Scientist: The binder covers a mostly helical surface, with charged and aromatic side chains, on a Parabacteroides RelE/ParE family toxin from a type II toxin-antitoxin system.

The target is: MTIKWSKSAKKDLDNIYDFYSNHSEMLATKIYNSLIDDADRLLQFPFMAPKELLLTDEAKEYRSLISNKHYKIIYYVKRNTIRIAAVWDCRQNTKRLKKLFNH

The starting nanobody is: EVQLLESGGGLVQPGGSLRLSCAASGFTFIFSRMSWVRQAPGKGPEWVSGIVGRIDNEYYADSVKGRFTISRDNSKNTLYLQMNSLRAEDTAVYYCAKNLRPGSVENIDYRGQGTLVTVSS

This is the structural model for those sequences.
């Protein structure tokens, strides 16, 4: 079982790091690595997170793992690979989440 | 204290290869965003390549794609840049840098002293 981060998900991580780094590099580093640590738990328990109800109309079965209280790690499982599609801030408008995946 | 020490520069003919190294200390290397930046004489800094954290996420400037390869050895806290098919325009002082956004040289606060690469006949 392996994890692959999409280009979009990698950019989400970079943006999150940069957001917190304006205040504290230490906090940005902590949040960044905590998101990766939580995603790594999926290697042992790929289906631990529930299906993402906002994305049930999509061809892929997306799941969302809550990380750091208010981030969703949006992923799906294909064969032996966990594919991280996005890291989403739950405090954002849910219409924006559906838009990212419907385009 | 963050310390970055570049090495491996030198004089090389066009078409040649060099491997740069950056010894890092004073921070948790595996968790950090690391980059190579270069500065040609009389020009501003140019971002060359980056590698991000614990995920296998490598970035390259278009000018070096397919010729340069960034890598790291976490057991030695060392960042590498393998430079192949070198051209005269690759002549610059090369710096390793910590905490740069991929593609950016803004806020380049943590870099070493650099290592000179000269590509000339």
């Amino acid at each position: 079982m392996t994890i692959k981060w999409s280009k979009s998900a990698k950019k989400d991580l970079d943006n999150i790091y940069d957001f917190y780094s304006n205040h504290s590099e230490m906090l940005a580093t902590k949040i960044y690595n905590s998101l990766i640590d939580d995603a790594d738990r999926l290697l042992q328990f790929p289906f631990m997170a529930p299906k993402e109800l906002l994305l049930t109309d999509e061809a892929k079965e997306y799941r969302s793992l809550i990380s750091n209280k208010h981030y969703k790690i949006i992923y799906y499982v294909k064969r032996n690979t966990i594919r991280i599609a996005a890291v989403w801030d739950c405090r954002q408008n849910t219409k924006r989440l559906k838009k990212l995946f419907n385009h | 204290e963050v310390q970055l020490l570049e090495s491996g520069g030198g004089l090389v003919q066009p078409g040649g290869s060099l491997r740069l190294s950056c010894a890092a200390s004073g921070f948790t290397f595996i968790f950090s965003r690391m980059s190579w930046v270069r500065q040609a004489p009389g020009k501003g800094p140019e971002w060359v390549s980056g590698i991000v954290g614990r995920i296998d996420n490598e970035y390259y400037a278009d000018s070096v794609k397919g010729r340069f390869t960034i890598s790291r050895d976490n057991s030695k806290n060392t960042l590498y840049l393998q430079m192949n098919s070198l051209r005269a325009e690759d002549t610059a002082v090369y710096y390793c840098a910590k905490n740069l956004r991929p593609g950016s040289v803004e806020n380049i606060d943590y870099r070493g002293q650099g290592t000179l690469v000269t590509v000339s006949s």

How are the swaps judged?

Colleague: Each swap's effect is inferred from how a model rates the predicted interface, so structures and outcomes alike are computed, not measured. Every variant is compared with the template, the best design so far. Numbering is sequential along each chain, without an antibody scheme.

Scientist: What does G53M do in the binder's CDR2?

Colleague: The starting nanobody cannot be placed reliably, so G53 has no assignable contacts. The swap is predicted to diminish binding. The placement stays uncertain, leaving no structural explanation.

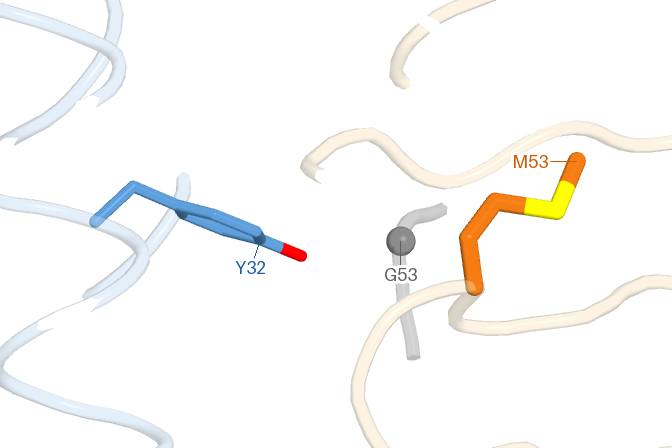
G53M near target Y32, with the old side chain gray, the new one orange and the target blue. Here and below, any dashes link polar atoms that lie close in one sampled model; the text follows the consensus of the predictions, so the two can differ.

Scientist: And F31L/G53M/Y59K/L100S, spanning all three CDRs?

Colleague: Again, the old contacts are unknown. The modelled interface improves, and this becomes the template. A definite pose emerges, with binder K59 forming a salt bridge to target D14, while the other new residues make no consistent contact. That charge pair may help, but no swap is isolated.

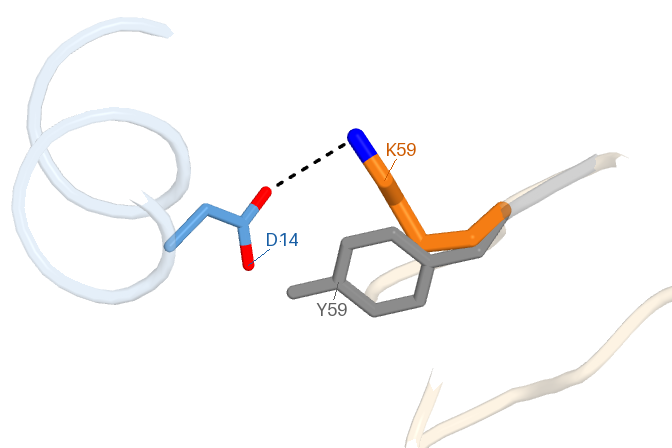
Y59K beside target D14, with the old binder laid onto the new pose.

Scientist: What about N57L/R101Q?

Colleague: Binder N57 lies against target K10 and hydrogen-bonds to D14 and Y32; R101, in CDR3, pairs with target E25. The modelled interaction gets weaker, and the pose becomes uncertain. Leucine's side chain cannot hydrogen-bond and glutamine lacks a charge, so either could be responsible.

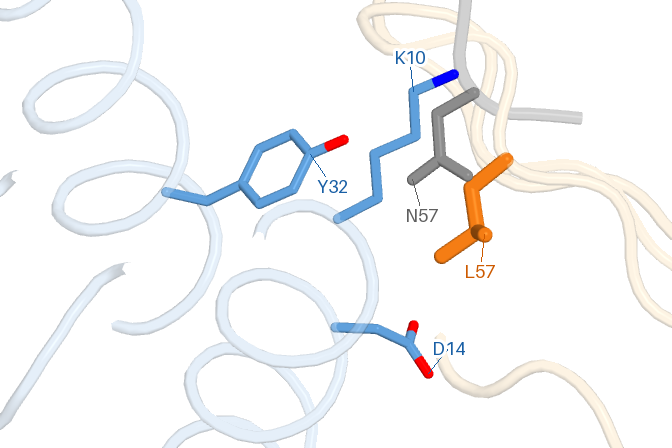
N57L with target K10, D14 and Y32.

Scientist: How does R54L fare in CDR2?

Colleague: Binder R54 rests on target I36 and forms salt bridges with D37 and D40. Leucine is predicted to be severely deleterious. No reliable pose remains, probably because a hydrocarbon cannot partner those acids.

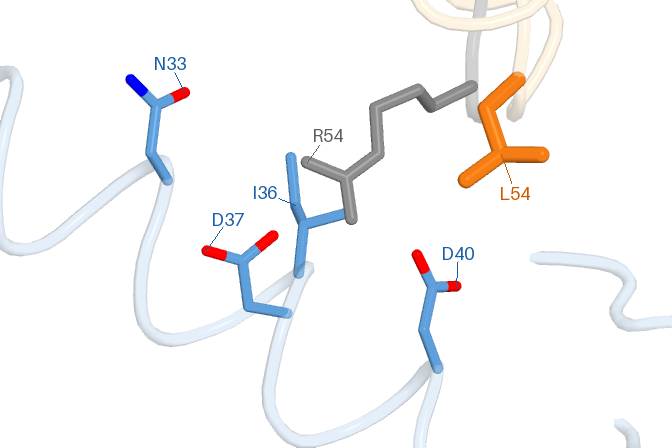
R54L laid onto the earlier pose, near target I36, D37 and D40.

Scientist: And R54Y/R101N?

Colleague: These arginines pair with target acids, R54 with D37 and D40, R101 with E25. The modelled interface deteriorates sharply. The binder has no clear placement, plausibly because both replacements are uncharged.

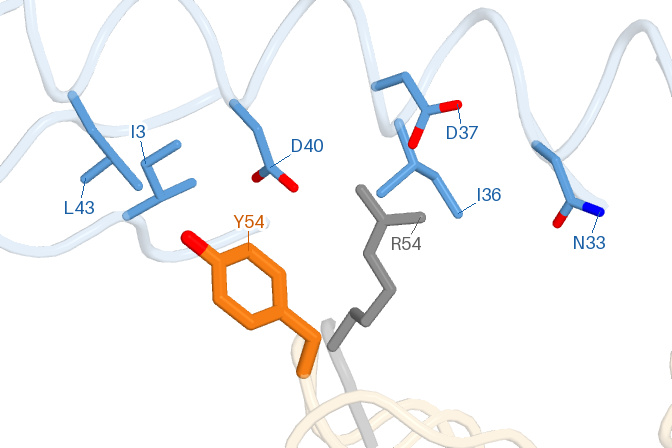
R54Y laid onto the earlier pose, near target N33, I36, D37 and D40.

Scientist: What happens with V52M/G103R?

Colleague: V52, in CDR2, touches target Y32; G103, in CDR3, has no regular partner. The pair is predicted to boost binding and is carried forward. Binder M52 still meets Y32, while R103 finds no lasting contact. The pose shifts: binder R33 settles against target Y17 and binder R54 hydrogen-bonds to target N33's backbone, though hydrogen bonds from binder R33, I55 and N57 disappear. Flexible methionine may permit a better fit, but its share is unknown.

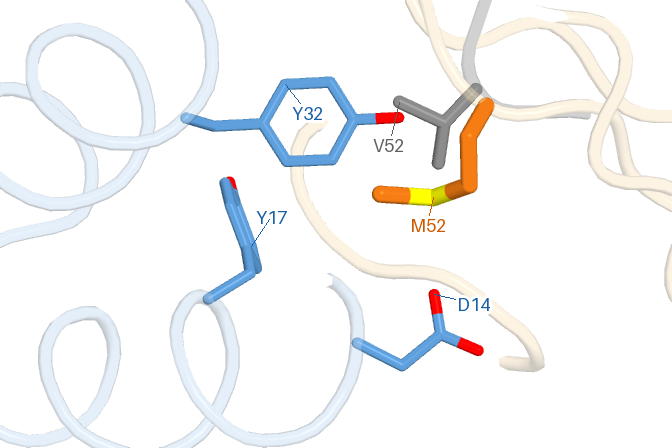
V52M with target D14, Y17 and Y32, the old binder laid onto the new pose.

Scientist: What about R33A/N99G?

Colleague: R33, in CDR1, leans on target Y17 and hydrogen-bonds to it; N99, in CDR3, makes no consistent contact. The modelled interaction gets stronger, so both swaps stay. Binder A33 still touches Y17, G99 grazes target Y17 and E25, and binder M53 reaches target T29. Smaller residues may relieve crowding around the tyrosine.

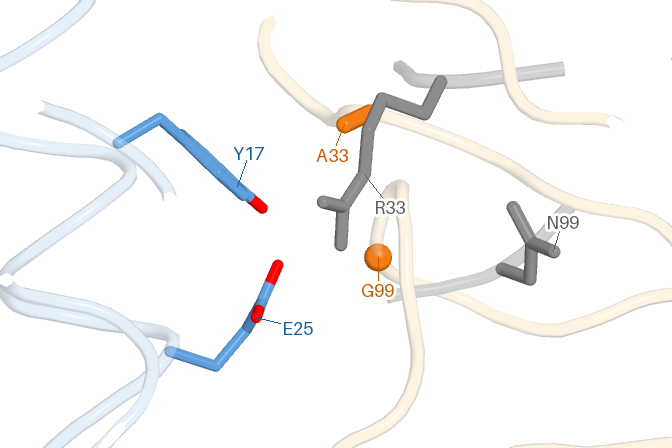
R33A/N99G with target Y17 and E25.

Scientist: And I30S in CDR1?

Colleague: Binder I30 has no stable target partner. Serine is predicted to be beneficial and joins the template. It has no partner either, although binder I55 now meets target K10. Any effect is presumably indirect.

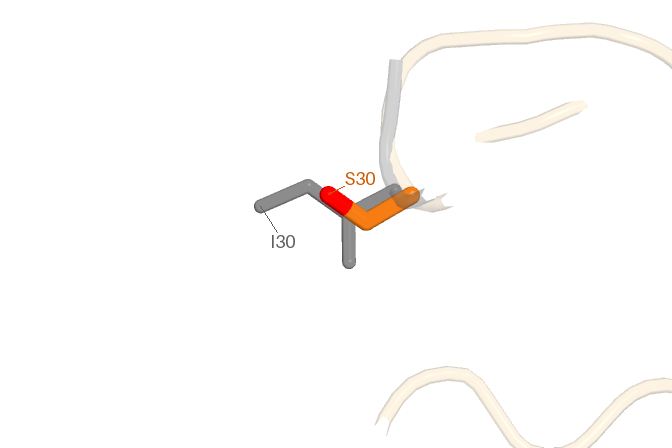
I30S, with no target residue close enough to draw.

Scientist: What does N57W do?

Colleague: Binder N57 currently just hydrogen-bonds to target D14. With tryptophan, the modelled interface improves, giving a new template. W57 keeps that bond and spreads across target K7, K10, K11 and D14. Its ring probably suits the lysines' hydrocarbon stems while offering a hydrogen-bond donor, which the earlier leucine lacks.

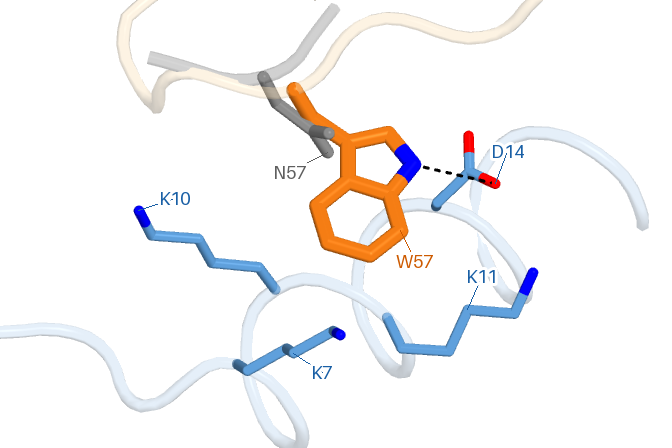
N57W with target K7, K10, K11 and D14.

Scientist: How about R54Y/I55W?

Colleague: Binder R54 engages target N33, I36, D37 and D40, while its neighbour I55 nestles against target W5, K10 and I36. This variant is predicted to be very harmful. It cannot be positioned with confidence; lost salt bridges, an oversized tryptophan or both could explain that.

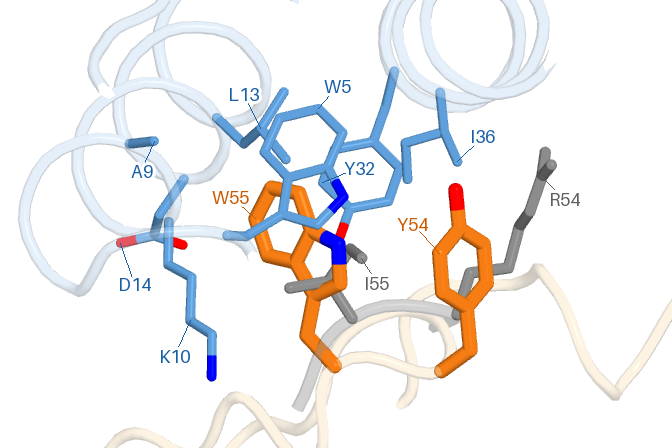
R54Y/I55W laid onto the earlier pose, near target W5, K10, L13 and I36.

Scientist: And M52I/K59Y?

Colleague: Binder M52 lies against target Y17 and Y32, and binder K59 pairs with target D14 and D18. The modelled interaction gets much weaker. I52 keeps only Y32, and Y59 touches D14 without any salt bridge. The pose moves, and although binder R103 gains a salt bridge to D14, CDR1 loses target Y17 and N33. Both reach and charge may matter.

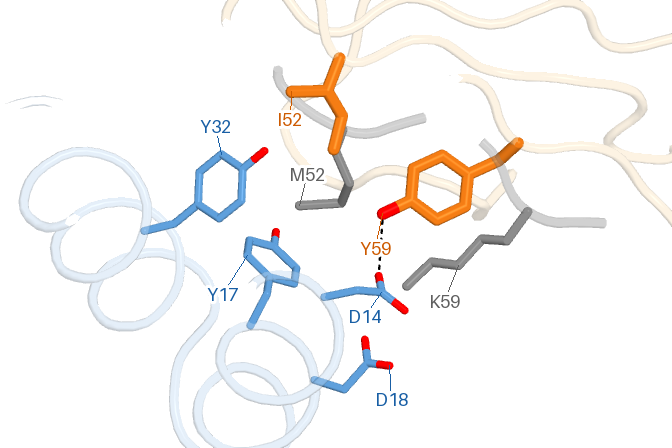
M52I/K59Y with target D14, Y17, D18 and Y32.

Scientist: What comes of L31M/R103A?

Colleague: Binder L31 touches target N33 and hydrogen-bonds to it through its own backbone; binder R103 rests on target N22. The pair is predicted to be neutral, and the template stays. M31 preserves both interactions, as a similar side chain on the same backbone might. A103 only brushes N22, suggesting that contact matters little.

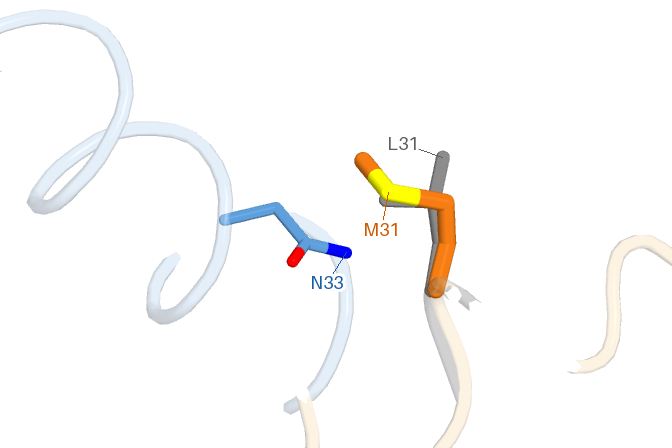
L31M beside target N33.

Scientist: What does R54L do on this template?

Colleague: Binder R54 now hydrogen-bonds to target N33 as well as engaging I36, D37 and D40. The swap is predicted to diminish binding greatly. The pose is again unresolved, so contacts gained elsewhere apparently cannot replace the arginine's.

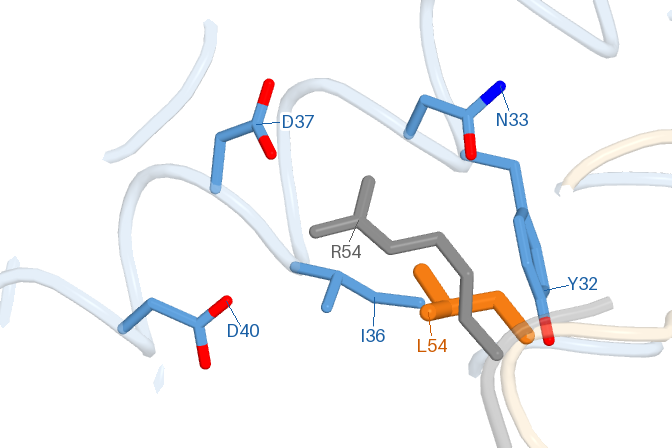
R54L laid onto the earlier pose, near target Y32, N33, I36, D37 and D40.

Scientist: And G99N/D109E in CDR3?

Colleague: Binder G99 skims target Y17 and E25, and binder D109 scarcely reaches E25. The modelled interface deteriorates. N99 presses against E25, while E109 has no steady partner. Binder K98 loses its salt bridge to target E25, K59 its bridge to target D18, and R103 its contact with target N22. Crowding at position 99 is plausible, though not isolated.

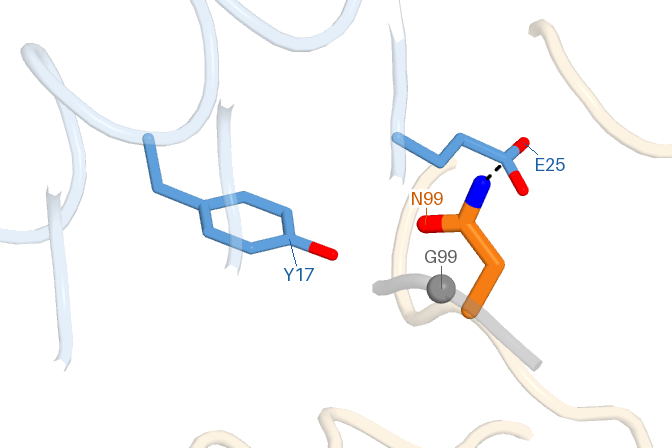
G99N with target Y17 and E25.

Scientist: What about M53G/W57N?

Colleague: Binder M53 covers target T29 and Y32, with a backbone hydrogen bond to Y32; binder W57 spans target K7, K10, K11 and D14. Reverting both is predicted to be strongly deleterious. G53 hardly reaches Y32, and N57 retains only the D14 hydrogen bond. Lost packing is the likely cause. Since G53M alone is predicted to harm the starting design, any benefit from methionine seems to depend on context.

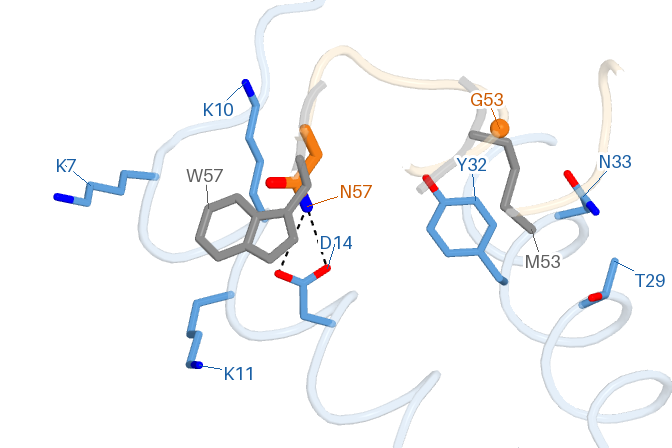
M53G/W57N with target K7, K10, K11, D14, T29 and Y32.

Scientist: And M52F?

Colleague: Binder M52 sits against target Y17 and Y32. With phenylalanine, the modelled interaction gets weaker. F52 keeps both tyrosines and adds target D14, but binder K98 loses its salt bridge to target E25. A rigid ring may fit less comfortably than a flexible chain.

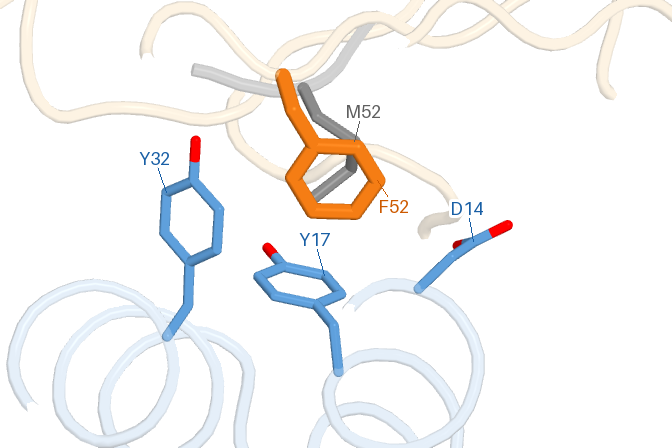
M52F with target D14, Y17 and Y32.

Scientist: Which design comes out best overall?

Colleague: The one carrying I30S/F31L/R33A/V52M/G53M/N57W/Y59K/N99G/L100S/G103R. Its modelled interface is confidently placed and far better than the start's.

Its sequence is: EVQLLESGGGLVQPGGSLRLSCAASGFTFSLSAMSWVRQAPGKGPEWVSGIMMRIDWEKYADSVKGRFTISRDNSKNTLYLQMNSLRAEDTAVYYCAKGSRPRSVENIDYRGQGTLVTVSS

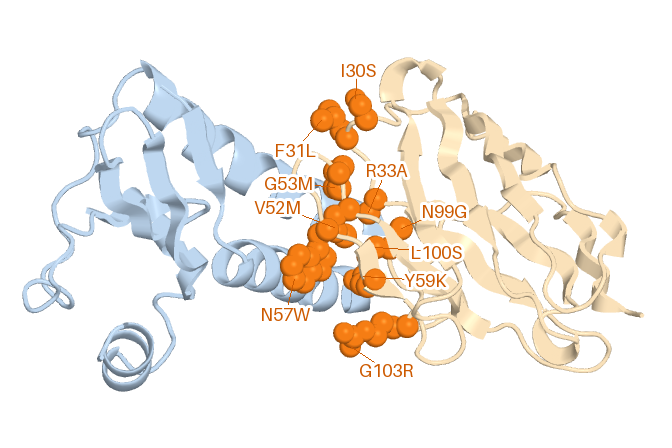
The final complex, with the target pale blue, the binder pale orange and side chains differing from the start as orange spheres.

Scientist: So what does this target want from a binder?

Colleague: The predictions favor an interface carried by CDR2. The clearest preference is arginine at 54, facing target D37 and D40. Tryptophan at 57 covers the target's lysines while bonding to D14, and flexible methionine at 52 suits target Y17 and Y32.

With support only from combined swaps, they also favor lysine at 59 for target D14 and D18, methionine at 53 over target T29 and Y32, isoleucine at 55 near target W5, and small residues at binder positions 33 and 99. Positions 31 and 103 look more tolerant. The predictions argue against removing the positive charge at 54 or putting phenylalanine at 52 and, less certainly, against neutralizing 59 or disturbing binder K98's pairing with target E25.